# Mutating an antibody Fv against an Actinomycetota DNA methyltransferase

Target, a DNA methyltransferase or possibly one domain of it: MRDPSVRDERVLAVVSLVPPGNLVSYGDIAELLGECGFSCTARQVARALSEFGSSVPWWRVVQSGGTLAEQVLARARESLAAEGVVTDGRRVDLKGRRWHPDLDEVRAALAGSGLL

Starting Fv: VH: EVQLVESGGGLVQPGGSLRLSCAASGFTFSDYFMNWVRQAPGKGLEWVGEILNKRHGGTTHYAESVKGRFTISRDDSKNSLYLQMNSLKTEDTAVYYCARAEFDGDGGYDENSYFQPWGQGTTVTVSS VL: DIVMTQTPLSLSVTPGQPASISCKSSQSLNLFGYGPQLNWVLQKPGQSPQRLIYEVSNRDSGVPDRFSGSGSGTDFTLKISRVEAEDVGVYYCMQYLDLTTFGQGTKLEIK

Structure prediction before any mutation:
Amino acid sequence: MRDPSVRDERVLAVVSLVPPGNLVSYGDIAELLGECGFSCTARQVARALSEFGSSVPWWRVVQSGGTLAEQVLARARESLAAEGVVTDGRRVDLKGRRWHPDLDEVRAALAGSGLL
Amino acid sequence: EVQLVESGGGLVQPGGSLRLSCAASGFTFSDYFMNWVRQAPGKGLEWVGEILNKRHGGTTHYAESVKGRFTISRDDSKNSLYLQMNSLKTEDTAVYYCARAEFDGDGGYDENSYFQPWGQGTTVTVSS
Amino acid sequence: DIVMTQTPLSLSVTPGQPASISCKSSQSLNLFGYGPQLNWVLQKPGQSPQRLIYEVSNRDSGVPDRFSGSGSGTDFTLKISRVEAEDVGVYYCMQYLDLTTFGQGTKLEIK
């Protein structure tokens, strides 16, 4: 049990921006933060969601191949279905639903939360 | 084919210094974090430290047993990883291995590059 | 630091019989969106270590299906359904959730 770091809070803020029906990979979140000047790895994104992700749309974040972890599959499927995203076993259409944000929007959200 | 080749081991006196090298080939070295691991004679594997890639400032982390004495560096233009060992002690006697860690390139599917492959190792003997 | 504890530290097995190695971590190795951050490594006599299994249960290419891994959280097991002479060596579990640490190793011998 630890307090969230500034990096954890940045991850949560960016994940919160992913629109319903859209998907990203863990690496996509890390890359967006990197483009904003903040070092982040895909595993650090996963760790932030593991420890602090209950209040953000974590079900929109998937592995780069479009796979959902077995441990969260039932809950993720329910939330994704509510957004019109079909799951096939543990897979979703990441390619067809990939979120491509405006980087200025991401920076603005980080600034508004005091995370610059 | 993916390869890691360690070199630079040898016999050195306590208090001395030695620099190990690890030559990488067969993969995009700059996309990976890297580790050093050692094994004392007749003992188990011990993690020595890691270095992140340039995108993450080349940040390093070390085991407590070597912190302050060992320095990990990398040269992506030469596909090479280095371990500078100073103030060597007899307990630093070991075979030293380099190993790949996390992939941090484009969002590729290969999620588990941790400790695959291993190099052949290079032997460091610290003895008076 | 996450401490990894292996039992037994030594194992002598009659050829054709099963073997089981336990690995326990001081903290959960679960990682959201991935499998638990635990690998199994084998070091055969006179050789460098080689990875057998990644993320608890995924066999590397060329690893026979008599090797299987299981577990989650803090408790992990490597099983060999039928031990063969080529399986001799030292088996290490290792975590990579927070830095890296290895178990003490389990030496497997044929009796």
């Amino acid at each position: 049990m630890r307090d969230p770091s500034v990096r954890d809070e940045r991850v949560l803020a960016v994940v919160s921006l992913v629109p319903p029906g859209n998907l990203v990979s863990y690496g996509d979140i890390a890359e967006l933060l990197g483009e904003c000047g903040f070092s982040c790895t895909a595993r650090q994104v996963a760790r932030a969601l593991s420890e602090f992700g209950s209040s953000v749309p974590w079900w929109r974040v998937v592995q780069s191949g479009g796979t959902l972890a077995e441990q969260v599959l039932a809950r993720a499927r329910e939330s994704l279905a509510a957004e019109g995203v079909v799951t096939d076993g543990r897979r979703v259409d990441l390619k067809g639903r990939r979120w491509h944000p405006d980087l200025d929007e991401v920076r603005a959200a980080l600034a508004g939360s005091g995370l610059l | 084919e993916v390869q890691l080749v360690e070199s630079g081991g040898g016999l050195v006196q306590p208090g001395g210094s030695l620099r190990l090298s690890c030559a990488a080939s067969g993969f995009t070295f700059s996309d990976y974090f890297m580790n050093w691991v050692r094994q004392a004679p007749g003992k188990g594997l011990e993690w020595v430290g890691e270095i992140l890639n340039k995108r993450h400032g080349g940040t390093t982390h070390y085991a407590e047993s070597v912190k302050g004495r060992f320095t990990i560096s990398r040269d992506d233009s030469k596909n090479s990883l280095y371990l500078q060992m100073n103030s060597l002690k007899t307990e630093d006697t070991a075979v030293y291995y380099c190993a790949r860690a996390e992939f941090d390139g484009d969002g590729g599917y290969d999620e588990n590059s941790y400790f695959q492959p291993w190099g052949q190792g290079t032997t460091v003997t610290v003895s008076s | 630091d996450i401490v990894m504890t292996q039992t037994p530290l030594s194992l002598s097995v009659t050829p054709g019989q099963p073997a089981s190695i336990s690995c326990k971590s001081s903290q959960s190795l679960n990682l959201f969106g991935y499998g638990p951050q635990l690998n199994w490594v084998l070091q055969k006599p006179g050789q460098s270590p080689q990875r057998l299994i990644y993320e608890v249960s995924n066999r590397d290419s060329g690893v026979p299906d008599r090797f299987s891994g299981s577990g989650s959280g803090t408790d992990f097991t490597l099983k060999i359904s039928r031990v063969e002479a080529e399986d001799v060596g030292v088996y290490y579990c290792m975590q990579y959730l927070d830095l890296t640490t290895f178990g003490q190793g389990t030496k497997l011998e044929i009796k």

The site centres on the target's helical residues R43, A46, R47, L49 and S50, with Y26, W58 and the loop residues T41, Q63 and V72 around them. In the starting design, CDR-L1 lies across much of this surface, CDR-L3 and CDR-H3 meet R43, and CDR-H1 and CDR-H2 reach T41.

Binder residues always carry VH or VL here, and bare residues are the target's. Numbering runs sequentially along each chain rather than following an antibody scheme. Nothing is measured in a lab: the structures and outcomes are all computed predictions.

## CDR-L1 beside Y26 and Q63

Against the target, VL G33Y makes for a far worse predicted binder than the starting design. The glycine's backbone hydrogen-bonds to Q63, whereas the tyrosine variant cannot be placed reliably on the target. A likely reading is that the loop needs either the close approach or the backbone angles that glycine allows.

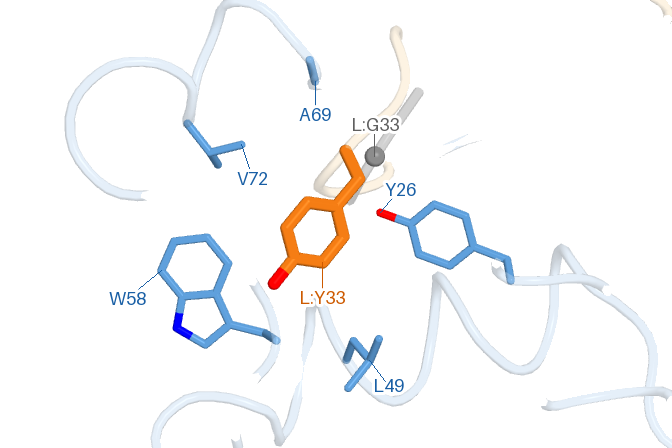
VL G33Y near Y26, L49, W58, A69 and V72, with the old residue in gray, the new side chain in orange and target residues in blue. Each close-up shows one of several predicted models, with close polar atoms joined by dashes; the text goes by what most predictions agree on, which may be fewer bonds.

Next is VL Y34V, and the predicted call is reduced binding. The tyrosine rests against Y26, A46 and Q63, while the valine variant has no dependable binding geometry to inspect. A short, branched side chain probably cannot span the surface that the ring covers.

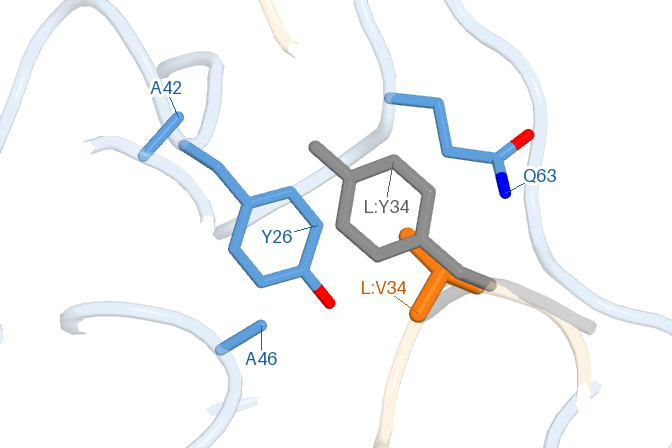
VL Y34V with target residues Y26, A42, A46 and Q63.

## The VL loops along the R43 to E51 stretch

In the VL Y96Q variant, the binder's modelled hold on the target is about the same. Both residues hydrogen-bond to R43 through the backbone, which would explain why the side chain matters little. The starting design remains the running best.

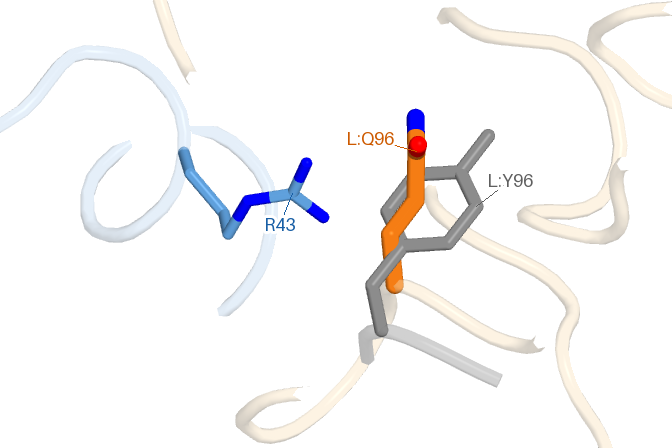
VL Y96Q beside target residue R43.

Given VL N30T/L97D, predicted binding drops. Beforehand, VL N30 only grazes S50, and VL L97 only grazes R43 and R47. An aspartate near arginines might look attractive, but the variant's placement is too uncertain to show any salt bridge. Since the mutations arrive together, neither can be blamed alone.

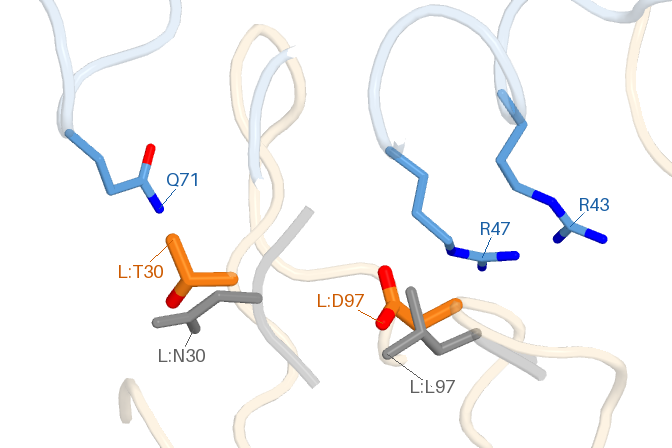
VL N30T/L97D with target residues R43, R47 and Q71.

The VL L97Y variant's predicted affinity increases, making it the running best. Where leucine hardly reaches the target, tyrosine lies against R47 and E51, hydrogen-bonds to E51 and makes a backbone hydrogen bond to R47. Nearby, VL F32 gains a backbone hydrogen bond to S50, and VL D98 comes into contact with R47.

Tyrosine plausibly suits this charged patch because its ring can cover the aliphatic parts of long side chains while its hydroxyl offers a partner to a carboxylate.

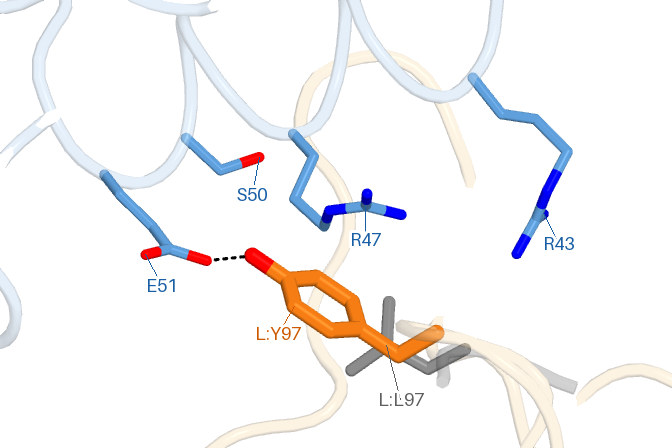
VL L97Y with target residues R43, R47, S50 and E51.

If VL F32I is added, the target is expected to find the binder a tighter partner. Isoleucine keeps the phenylalanine's contacts with L49, S50, W58 and V72, along with the backbone hydrogen bond to S50, and it also touches Y26. New backbone hydrogen bonds link VL L31 to Q71 and VL G33 to Y26.

The smaller side chain may let the loop settle closer while still filling this largely hydrophobic patch. The running best now carries VL F32I/L97Y.

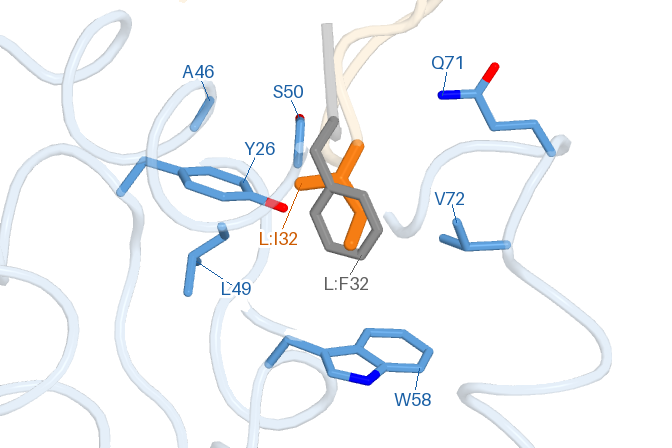
VL F32I among target residues Y26, L49, S50, W58 and V72.

## The VH loops and the flanks of the CDR-L1 tip

VH F33L makes for a worse predicted binder. The phenylalanine leans on T41, but leucine holds no consistent contact with the target. The ring's extra reach seems useful at this edge of the site, and phenylalanine stays.

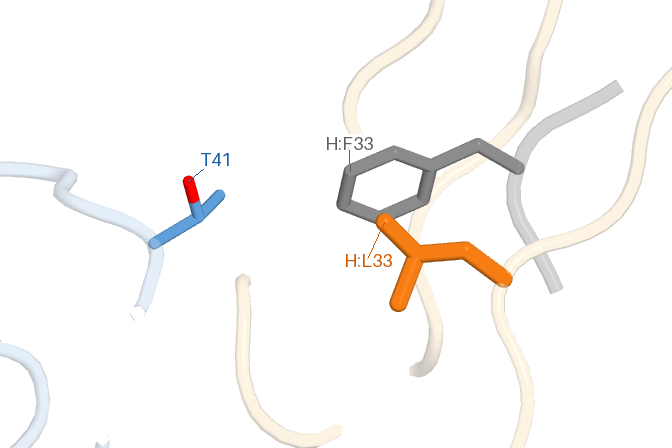
VH F33L beside target residue T41.

For VL L31T/G35R, the predicted call is sharply reduced binding. VL T31 keeps the backbone hydrogen bond to Q71 but gives up leucine's packing against A46 and R47. VL R35 merely brushes E70, much as the glycine brushes Q71.

Elsewhere, VH Y114 and VL Q37 lose their hydrogen bonds to R43. New packing of VL Q37 and VL Y96 against R43, and of VH R55 against E31, apparently does not compensate. Losing the leucine is a plausible cause, although this variant cannot separate that from replacing a flexible glycine.

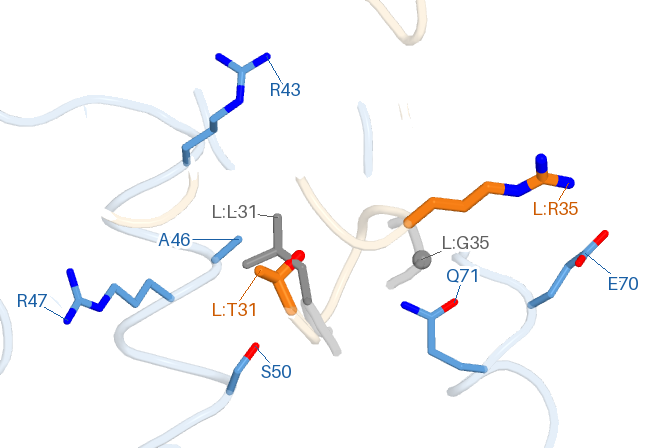
VL L31T/G35R with target residues R43, A46, R47, S50, E70 and Q71.

In the VH G58Y/E111P variant, the binder's computed hold is stronger, and both mutations join the running best. Neither position touches the target consistently before or after, and VH Y114 even loses its packing against R43, so the contacts do not explain the gain. Replacing a CDR-H2 glycine or adding a CDR-H3 proline could restrain a loop, but that is conjecture, and neither mutation is tested alone.

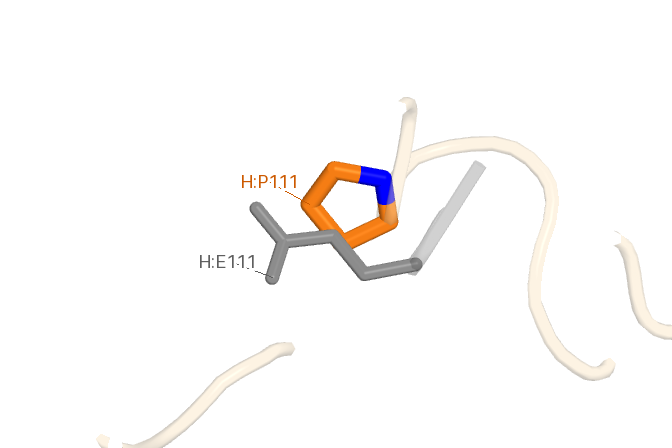
VH E111P, with no target residue close enough to be drawn.

Given VL N30S, predicted binding stays about level. Serine, like asparagine, only skims S50 and Q71, so swapping these small polar residues probably changes little at the interface. The running best keeps asparagine.

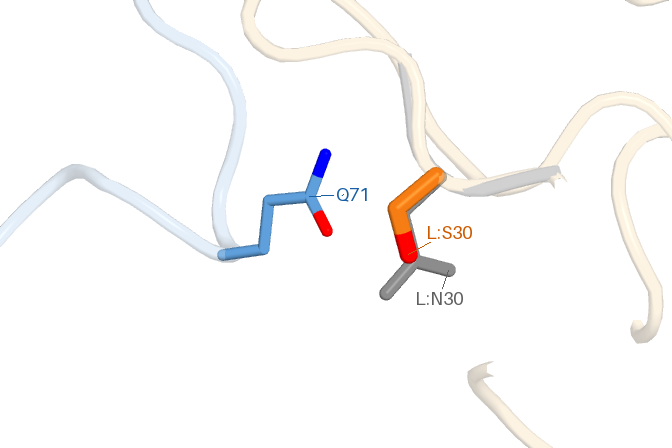
VL N30S beside target residue Q71.

## The A46 and R47 surface and the neighbouring rim

The VL L31F variant's predicted affinity decreases. Phenylalanine still contacts A46 and R47 and additionally reaches R43. However, the backbone hydrogen bond from this position to Q71 disappears, as does the one from VL Y97 to R47. The larger ring may nudge both loops out of place, so that touching more of the target comes at the cost of fit.

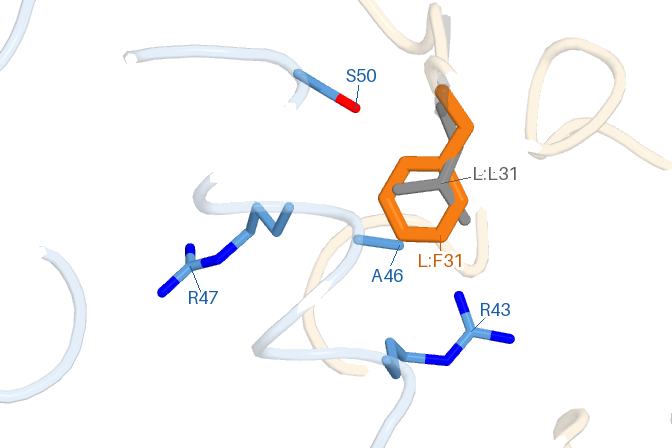
VL L31F with target residues R43, A46, R47 and S50.

With VH H56Y engineered in, the target is expected to find the binder an essentially unchanged partner. Histidine touches T41 in the running best, while tyrosine touches C40 as well, and VL Y34 gains a backbone hydrogen bond to Q71. Either ring seems adequate against this target loop, and the mutation is not carried forward.

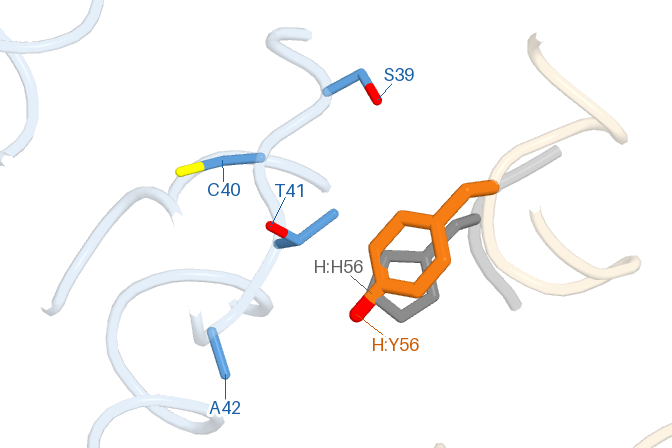
VH H56Y with target residues S39, C40, T41 and A42.

VL L31S makes for a far worse predicted binder. Serine preserves the backbone hydrogen bond to Q71 but loses the packing against A46 and R47. The hydrogen bond from VL Q37 to R43 and the backbone bond from VL Y97 to R47 also go, although VL Y34 gains a backbone bond to Q71.

Taken with the threonine and phenylalanine variants, this suggests that VL position 31 needs a hydrophobic side chain of about leucine's size. Small polar residues leave the helix surface uncovered, and a bulky ring appears to disturb nearby hydrogen bonds.

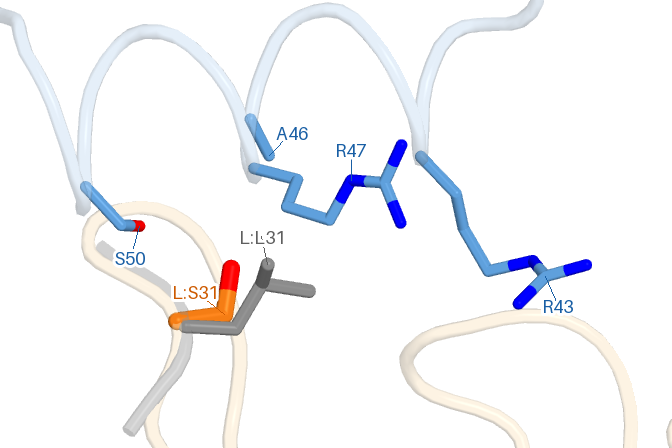
VL L31S with target residues R43, A46, R47 and S50.

For VH D104Y, the predicted call is no appreciable change in binding. The aspartate in CDR-H3 has no lasting target contact, whereas tyrosine hydrogen-bonds to the backbone of G27, and VL Y34 again picks up a backbone bond to Q71. A hydrogen bond at the rim may do little more than replace one to water. The running best keeps aspartate.

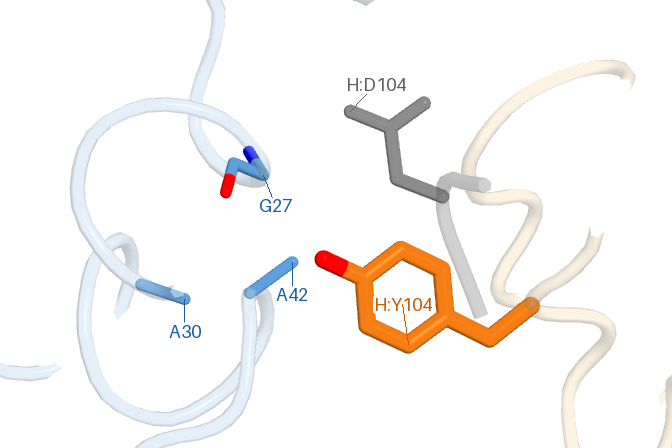
VH D104Y near target residues G27, A30 and A42, with the old binder laid onto the new pose.

## The whole interface

The overall best design carries VL F32I/L97Y and VH G58Y/E111P. It is predicted to bind far better than the start, and its interface is modelled with confidence.

Its sequence: VH: EVQLVESGGGLVQPGGSLRLSCAASGFTFSDYFMNWVRQAPGKGLEWVGEILNKRHGYTTHYAESVKGRFTISRDDSKNSLYLQMNSLKTEDTAVYYCARAEFDGDGGYDPNSYFQPWGQGTTVTVSS VL: DIVMTQTPLSLSVTPGQPASISCKSSQSLNLIGYGPQLNWVLQKPGQSPQRLIYEVSNRDSGVPDRFSGSGSGTDFTLKISRVEAEDVGVYYCMQYYDLTTFGQGTKLEIK

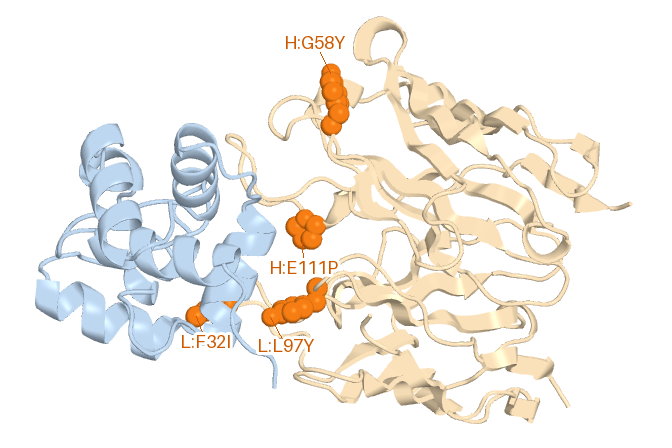
The whole final complex, with the target in pale blue, the binder in pale orange and the side chains that differ from the start as orange spheres.

The predictions favor an interface carried mainly by VL. In CDR-L1, that means VL L31 against A46 and R47, the compact hydrophobic VL I32 against L49, S50 and W58, VL G33 with its backbone bonded to Q63, and the aromatic VL Y34 across Y26, A46 and Q63. In CDR-L3, they favor VL Y97 for both packing and hydrogen bonding at R47 and E51, with VL D98 forming a salt bridge to R47 beside it.

R43 is held by hydrogen bonds from VL Q37, VH Y114 and the backbone of VL Y96. In VH, the predictions favor keeping VH F33, although its T41 contact is not a steady feature of the final model, and taking VH G58Y/E111P as a pair. VL positions 30 and 96 and VH positions 56 and 104 tolerate the single mutations tried, without clear benefit.

The changes to avoid, on these predictions, are bulk at VL position 33, a short side chain at VL position 34, and either a small polar residue or a large ring at VL position 31.